# Mutating a minibinder against a DUF1905 protein

The target is a DUF1905 domain-containing protein from Sphingobacteriaceae.

Target sequence: MNTLEVLIEKFKEKGEKTNWSYVFIPAEFANTLKPDNKKSFRIKGSIDNVAIKGIALLPYGNGDFIIPINQKLRKDLGKADGDKVLLMLEEDREFKMTIPADLMDCLQDEEHLLQNFYAMAKSHQNYFIKWIQEAKTMDTRVKRISQTVTAMDNKWSYSEMTRFFKK

Starting minibinder sequence: MSELEKALEFFGYKQFNGKPDLSTEEGVDKALEFVDLMIEVYMEDNDEQGKKKVFRLFEIYSQLEEVKKRLQQ

Predicted complex (target, then binder):
Amino acid sequence: MNTLEVLIEKFKEKGEKTNWSYVFIPAEFANTLKPDNKKSFRIKGSIDNVAIKGIALLPYGNGDFIIPINQKLRKDLGKADGDKVLLMLEEDREFKMTIPADLMDCLQDEEHLLQNFYAMAKSHQNYFIKWIQEAKTMDTRVKRISQTVTAMDNKWSYSEMTRFFKK
Amino acid sequence: MSELEKALEFFGYKQFNGKPDLSTEEGVDKALEFVDLMIEVYMEDNDEQGKKKVFRLFEIYSQLEEVKKRLQQ
């Protein structure tokens, strides 16, 4: 497990609209996690005593990266911008988001549905899954699965699907 | 600056990648990767502002794919 002590930093005013922070990962440390790599990859381990997994590193140029610190993680850490945190990280090679069984059953009805789902960027797949799992009632969940299947049948993004069904 | 480049700057593209270059396939791919990662960031923000940002990021992603398609012609 590789370690690094860093400061929590905040985005500049003009480029930031969500009030989230980040920590900087210099190229030398990133190379200890995944050598000779400048593309996004996922990491696991801990920030201080808070366990993390499946977090994507954002490229920052010249082999440097950042880890975004969203509001929930900042609250769990009990820390603010300018505070130090200890990173204990490794590459998360086994990260996957599991497709819920009921969604998988529907996507498997026709080969092209599952193919179109897997053809999306991983973040897009993860967002559909998250959206379905957030449903508070079974009726809403079934509706979201049905809309997802229609979107895969038409090769729609999440936003295109949302616009279509919002009519 | 184009509306798509302005949208990327809204999400902080310049701080991470410098000025966007949407005239080349390489530049568009870099922007697509950035938008994909920002979806991961904002999907964890479950409030209305986070959801609006994710929706906008999906739209930007689609617009970038259209630009890439035109560059490949």

Every structure and effect described here is a computed prediction, and none comes from a binding experiment.

## Step 1: E33D

Glu33, in the binder's third helix, only grazes the target's Ser40 and Pro59. E33D shortens it while keeping the negative charge.

Predicted binding is unchanged, and the starting design stays. Aspartate makes no lasting contact with the target, which suggests that little depends on side-chain length at this edge of the interface.

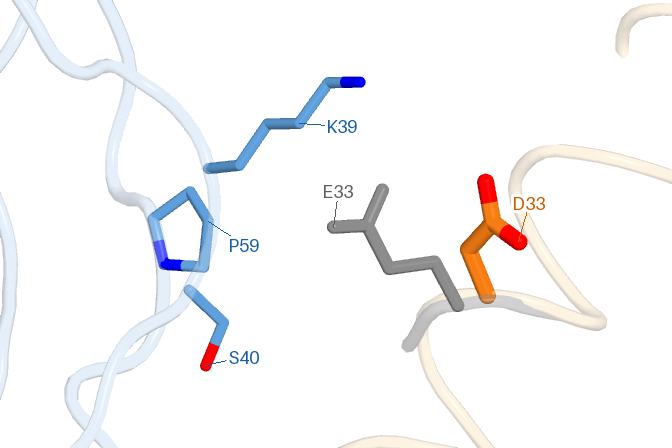
E33D near the target's Lys39, Ser40 and Pro59, with the old side chain in gray, the new one in orange and target residues in blue. Throughout, dashed lines are the polar contacts of just the one model drawn; only those that persist from model to model count as bonds in the text.

## Step 2: D45F

Asp45, at the end of the binder's third helix, brushes the target's Asn70 and Gln71. D45F exchanges a small acid for an aromatic ring.

Predicted binding is stronger, and D45F is carried forward in the best design so far. The ring packs against the target's Trp20 and Asn70, while the binder's Met38 loses touch with Trp20. Phenylalanine probably covers nonpolar surface that aspartate could not use.

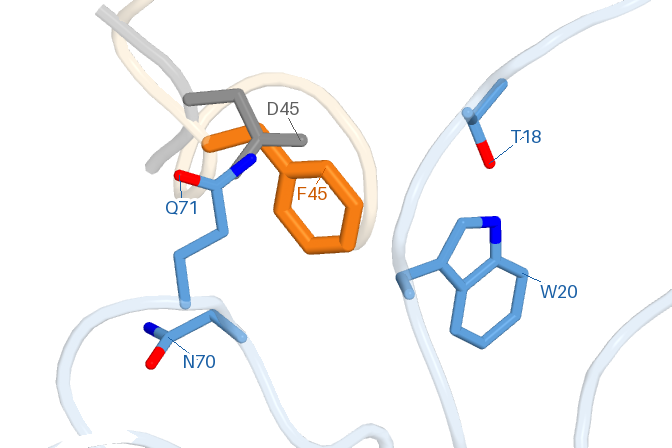
D45F with the target's Thr18, Trp20, Asn70 and Gln71.

## Step 3: F58Q

Phe58, in the binder's fourth helix, rests against the target's helical residues His124, Tyr127 and Tyr158. F58Q puts a polar amide among these rings.

The mutation is predicted to destabilize the complex greatly, so Phe58 stays. Glutamine still meets His124 and forms a hydrogen bond to the target's backbone at Ser159, but it loses both tyrosines. The new bond apparently cannot repay the loss of hydrophobic packing.

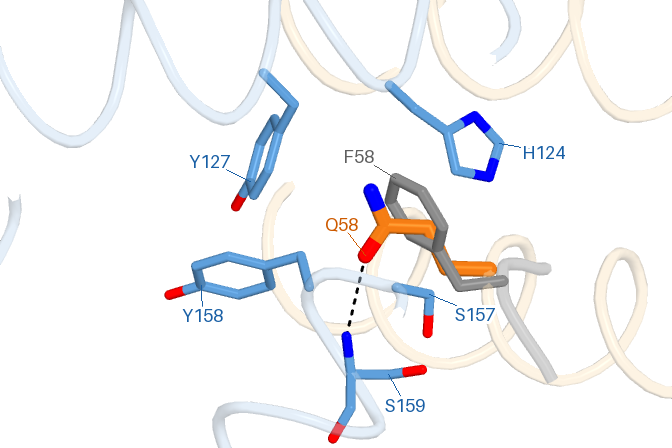
F58Q among the target's His124, Tyr127, Tyr158 and Ser159.

## Step 4: S62D

Ser62, farther along the binder's fourth helix, makes only glancing contact with the target's Ser157. S62D introduces a negative charge.

By the score, the variant is level with the best design so far, and it is not kept. Aspartate hydrogen-bonds to the target's Ser157 and Ser159 but also lies close to its Glu160. Repulsion between the two acids may cancel what the bonds add.

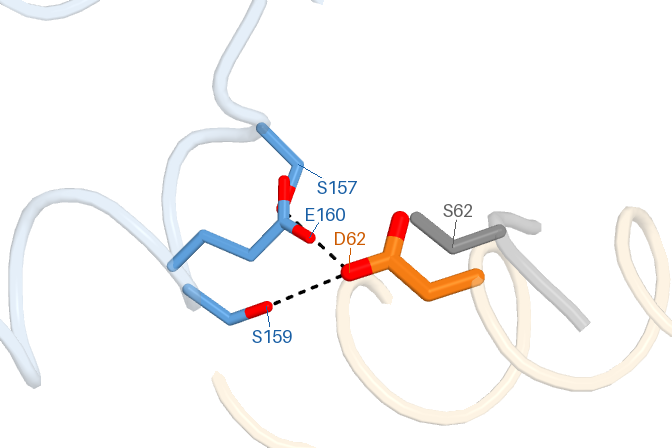
S62D beside the target's Ser157, Ser159 and Glu160.

## Step 5: K53N

Lys53, in the binder's fourth helix, has no persistent target contact in the best design so far. K53N makes it shorter and neutral.

Predicted binding stays about the same, and lysine is retained. Asparagine finds no steady partner either, so there seems to be little to gain or lose in this exchange.

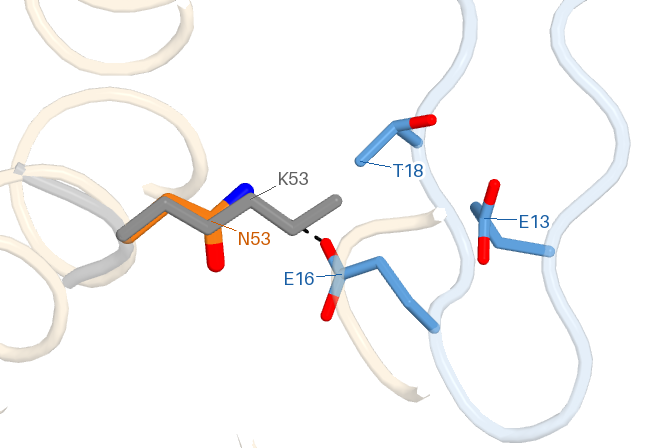
K53N near the target's Glu13, Glu16 and Thr18.

## Step 6: M43E

Met43, in the binder's third helix, lies against the target's Asn126, Tyr127 and Lys130. M43E replaces its nonpolar side chain with an acid.

Predicted binding is much weaker, and the mutation is dropped. Glutamate forms a salt bridge with Lys130 and still reaches Tyr127, but both it and the binder's Glu40 are now out of contact with the target's Asn126. Shielding a charge from water is costly, and here that cost probably exceeds the value of the salt bridge.

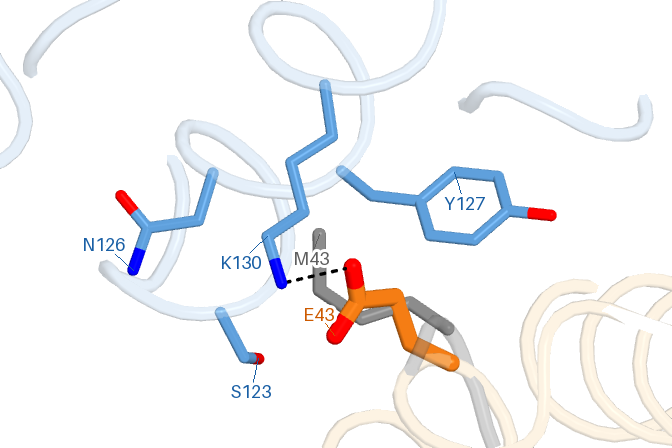
M43E against the target's Ser123, Asn126, Tyr127 and Lys130.

## Step 7: F55S

Phe55, in the binder's fourth helix, covers Ser159, Thr162 and Arg163 on a target helix. F55S trades the ring for a small hydroxyl side chain.

The variant is far inferior by the score, so Phe55 remains. Serine makes only a backbone hydrogen bond with Ser159. Although the three target residues are polar, their carbon atoms offer a packing surface, which serine likely leaves bare.

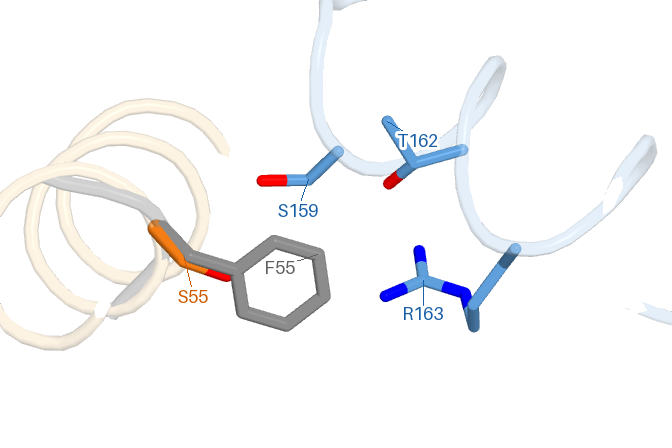
F55S facing the target's Ser159, Thr162 and Arg163.

## Step 8: F58I

The binder's Phe58 sits among the target's His124, Tyr127 and Tyr158. F58I substitutes a branched aliphatic side chain.

Predicted binding is essentially unchanged, and the design keeps phenylalanine. Isoleucine gives up Tyr127 but packs against the target's His124, Tyr158 and Ser159. Set beside the large loss with glutamine, this suggests that the site needs hydrophobic bulk, which does not have to be aromatic.

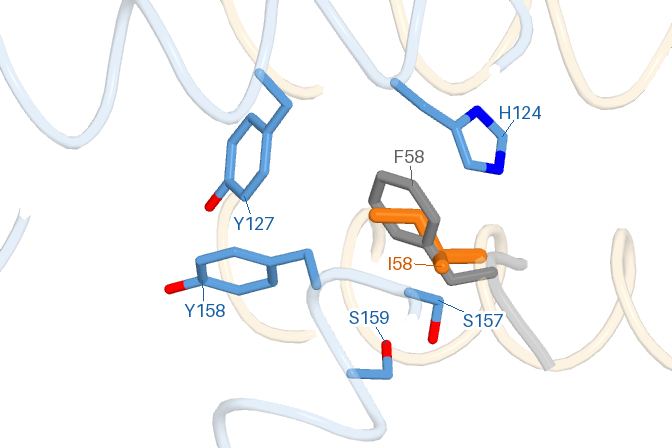
F58I among the target's His124, Tyr127, Tyr158 and Ser159.

## Step 9: F55Q

The binder's Phe55 spans the target's Ser159, Thr162 and Arg163. F55Q supplies a polar side chain that is longer than serine.

Predicted binding is sharply reduced, and the mutation is discarded. Glutamine scarcely reaches Ser159, and the salt bridge from the binder's Glu59 to Arg163 disappears too. Neither polar replacement reproduces the packing, so a broad nonpolar face is probably what matters here.

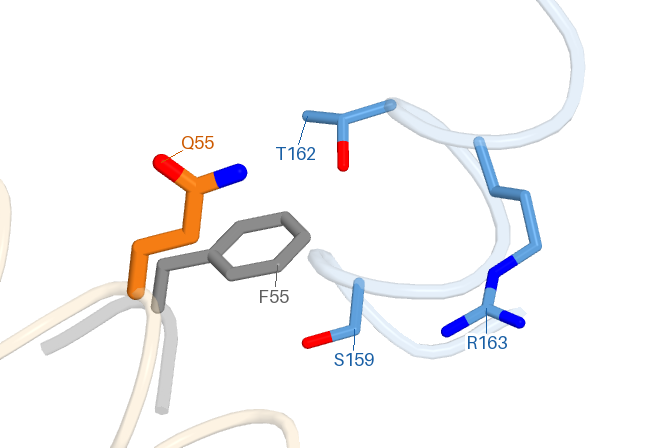
F55Q facing the target's Ser159, Thr162 and Arg163.

## Step 10: G50A

Gly50, early in the binder's fourth helix, makes no steady contact with the target. G50A adds a single methyl group.

Predicted binding is improved, and the best design so far now carries D45F+G50A. Alanine packs against the target's Trp20. The target's Phe11 also changes partners, leaving the binder's Gln15 and Phe16 for its Val41 and Tyr42. The methyl may fill a gap beside Trp20, and alanine's greater preference for helices may help as well.

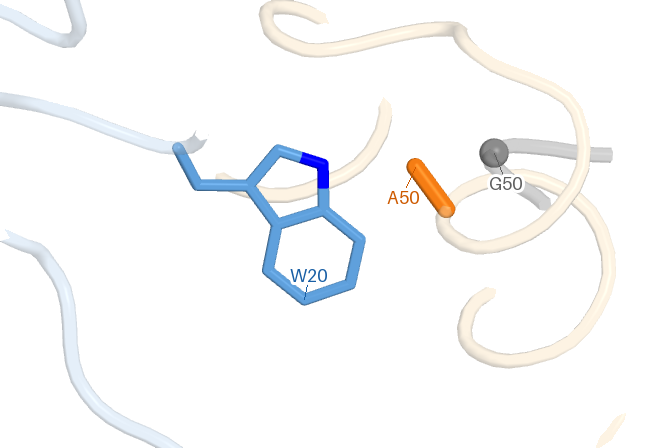
G50A next to the target's Trp20.

## Step 11: E59A

Glu59, in the binder's fourth helix, forms a salt bridge with the target's Arg163. E59A removes the charge and most of the side chain.

A large destabilization of the complex is predicted, so Glu59 stays. Alanine only skims the target's Ser159, and the binder's Phe55 loses its contact with Arg163. Besides pairing charges, the glutamate may hold the arginine where the ring can pack against it.

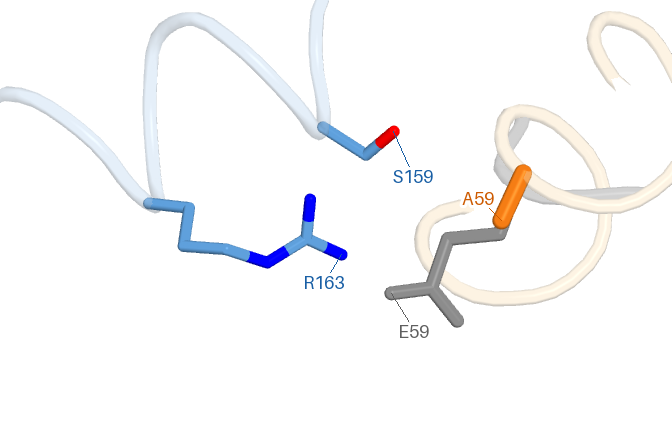
E59A with the target's Ser159 and Arg163.

## Step 12: L37D

Leu37, in the binder's third helix, touches Leu58 and Pro59 on a target strand. L37D turns a hydrophobic residue into an acid.

The score barely separates the variant from the best design so far, and leucine is kept. Aspartate holds on to Pro59 alone. Meanwhile, the binder's Glu33 gains a salt bridge with the target's Lys39, and the binder's Glu40 gains a hydrogen bond with the target's Asn126. These gains may offset the lost packing.

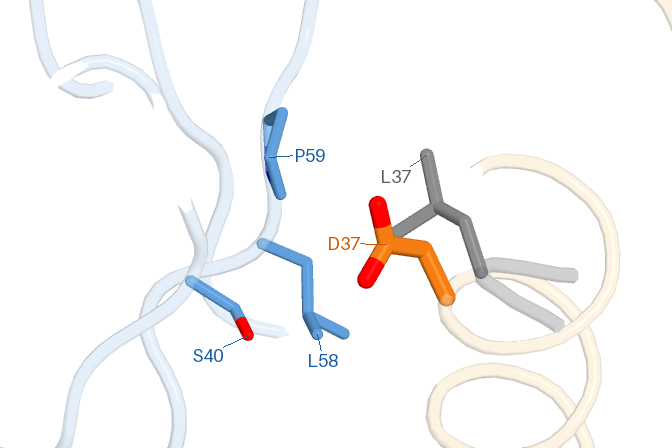
L37D beside the target's Ser40, Leu58 and Pro59.

## Step 13: F16V

Phe16, in the binder's second helix, leans on the target's Tyr60. F16V keeps the position hydrophobic but makes it smaller.

Predicted binding is unchanged, and the mutation is not adopted. Valine also reaches Tyr60, so a modest nonpolar side chain appears to be enough for this contact.

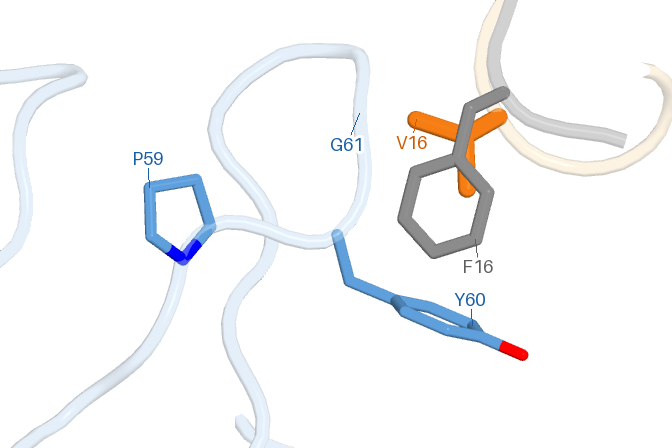
F16V near the target's Pro59, Tyr60 and Gly61.

## Step 14: D36T

Asp36, in the binder's third helix, hydrogen-bonds to the target's Ser123 and His124. D36T replaces the carboxylate with a neutral, branched side chain.

The variant is far inferior by the score, and Asp36 is retained. The prediction no longer places the binder reliably, so no new contacts can be described. Aspartate's hydrogen bonds may help to fix the binder's orientation, though that explanation is tentative without a trustworthy structure.

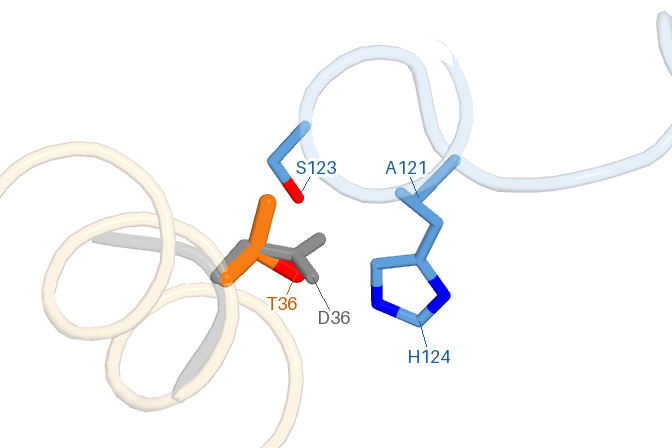
D36T, laid onto the earlier design's pose, with the target's Ala121, Ser123 and His124.

## Step 15: E40N

Glu40, in the binder's third helix, packs against the target's Leu58 and Ser123. E40N shortens the side chain and removes its charge.

Predicted binding is far weaker, and the mutation is set aside. Asparagine touches the same two residues, so its own contacts do not explain the drop. Nearby, the binder's Asp36 loses its hydrogen bond to the target's His124, and the binder's Val41 leaves the target's Phe11 and Leu58. The shorter side chain may unsettle the fit of this helix.

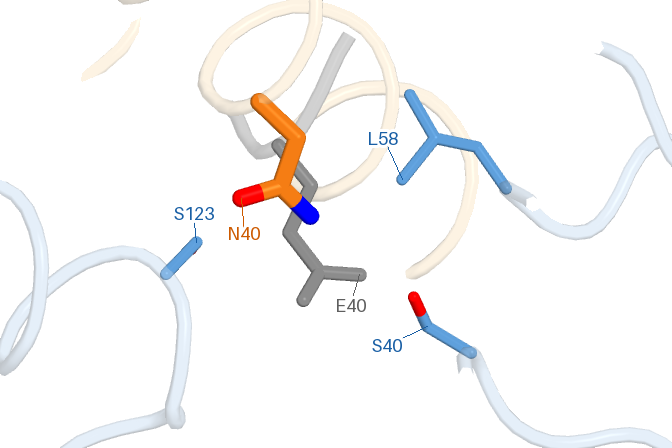
E40N with the target's Ser40, Leu58 and Ser123.

## Step 16: V54M

Val54, in the binder's fourth helix, sits against the target's Tyr127. V54M lengthens the side chain while keeping it nonpolar.

The mutation is predicted to destabilize the complex severely, so valine stays. Methionine still meets Tyr127, but the binder shifts on the target. Its Glu40 gains a salt bridge with the target's Arg42, while its Asp36, Glu40 and Val41 lose their respective contacts with the target's His124, Leu58 and Phe11. Methionine is probably too long for the space.

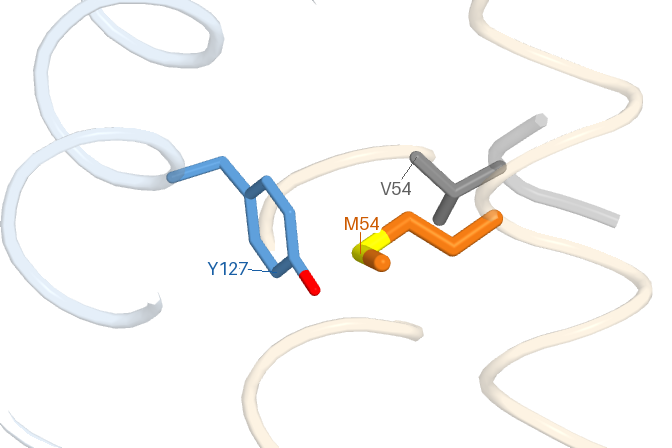
V54M against the target's Tyr127.

## Step 17: E40M

The binder's Glu40 lies against the target's Leu58 and Ser123. E40M removes the charge but keeps a long, unbranched side chain.

Predicted binding holds steady, and glutamate remains in the design. Methionine makes the same two contacts. Since asparagine is also neutral yet fares much worse, length and packing seem to count for more than charge at this position.

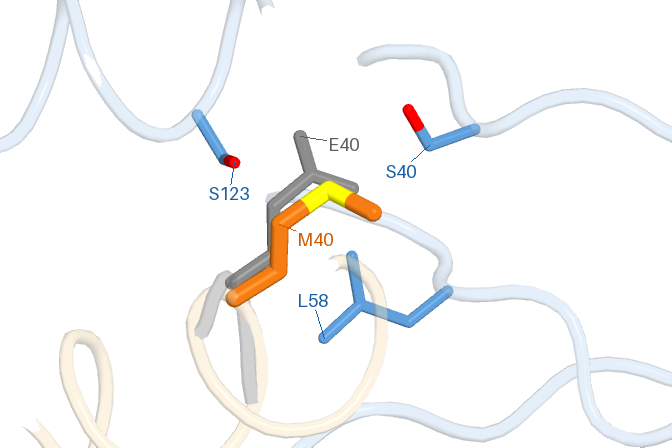
E40M with the target's Ser40, Leu58 and Ser123.

## Step 18: F10K

Phe10, in the binder's first helix, packs against Lys14 in a target loop. F10K swaps the ring for a flexible, positively charged chain.

There is no appreciable change in predicted binding, and Phe10 is kept. Lysine makes no lasting target contact, which implies that the ring's contact adds little. This fits the way Phe10 has changed partners from one variant to another.

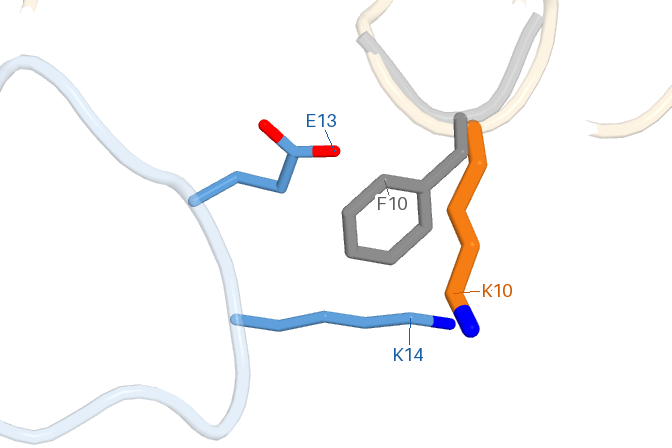
F10K near the target's Glu13 and Lys14.

## Step 19: V41Q

Val41, in the binder's third helix, nestles against the target's Phe11 and Leu58. V41Q introduces a longer, polar side chain.

Predicted binding is greatly reduced, and valine is retained. The binder moves, and glutamine ends up against the target's Pro68 instead. The binder's Tyr42 also loses the target's Phe11 and Trp20. An amide is likely both too long and too polar for this hydrophobic patch.

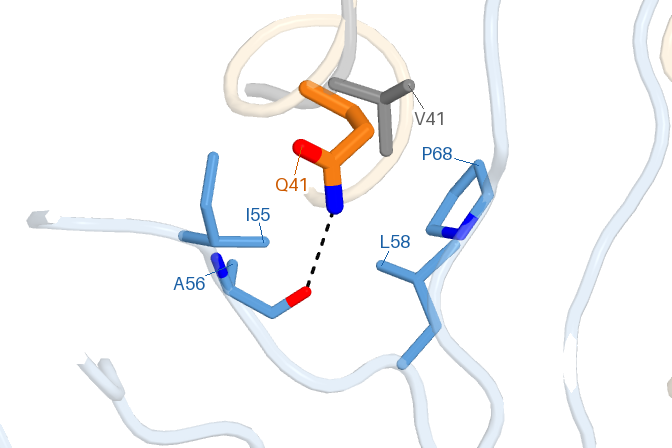
V41Q, with the old binder laid onto the new pose, near the target's Ile55, Ala56, Leu58 and Pro68.

## The final design

The best design overall carries D45F+G50A. It is far superior to the starting design by the score, and its interface is predicted with confidence.

Final sequence: MSELEKALEFFGYKQFNGKPDLSTEEGVDKALEFVDLMIEVYMEFNDEQAKKKVFRLFEIYSQLEEVKKRLQQ

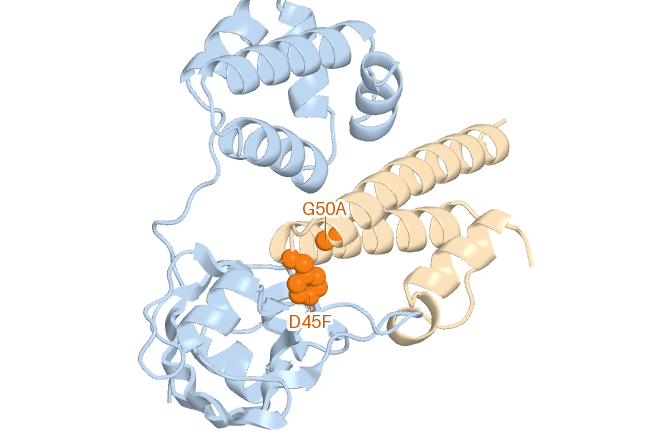
The final complex, with the target in pale blue, the binder in pale orange and the side chains that differ from the start as orange spheres.

## What this target wants from a binder

The predictions favor a binder whose third and fourth helices cover two regions of the target. One is the nonpolar surface formed by the target's Phe11, Trp20, Leu58 and Pro68. Here the binder does best with a compact hydrophobic residue at position 41, an aromatic ring at 45 and alanine in place of glycine at 50. Both mutations that improve predicted binding add nonpolar contact with Trp20, from positions that previously made little or no contact.

The other region is the helical surface around the target's His124, Tyr127, Tyr158 and Arg163. There the predictions favor methionine at binder position 43, a compact valine at 54, phenylalanine at 55 and hydrophobic bulk at 58, either phenylalanine or isoleucine. They also favor two binder acids: Asp36, which hydrogen-bonds to the target's Ser123 and His124, and Glu59, which pairs with its Arg163. Binder position 40 bridges the two regions and appears to need a long side chain, either glutamate or methionine.

Binder positions 10, 16, 33, 37, 53 and 62 each tolerate the one substitution tried, without a predicted gain. The predictions argue against the polar or charged replacements tried at 41, 43, 55 and 58, even those that make a new hydrogen bond or salt bridge. They also disfavor removing the acids at 36 and 59, shortening the side chain at 40 and lengthening the one at 54.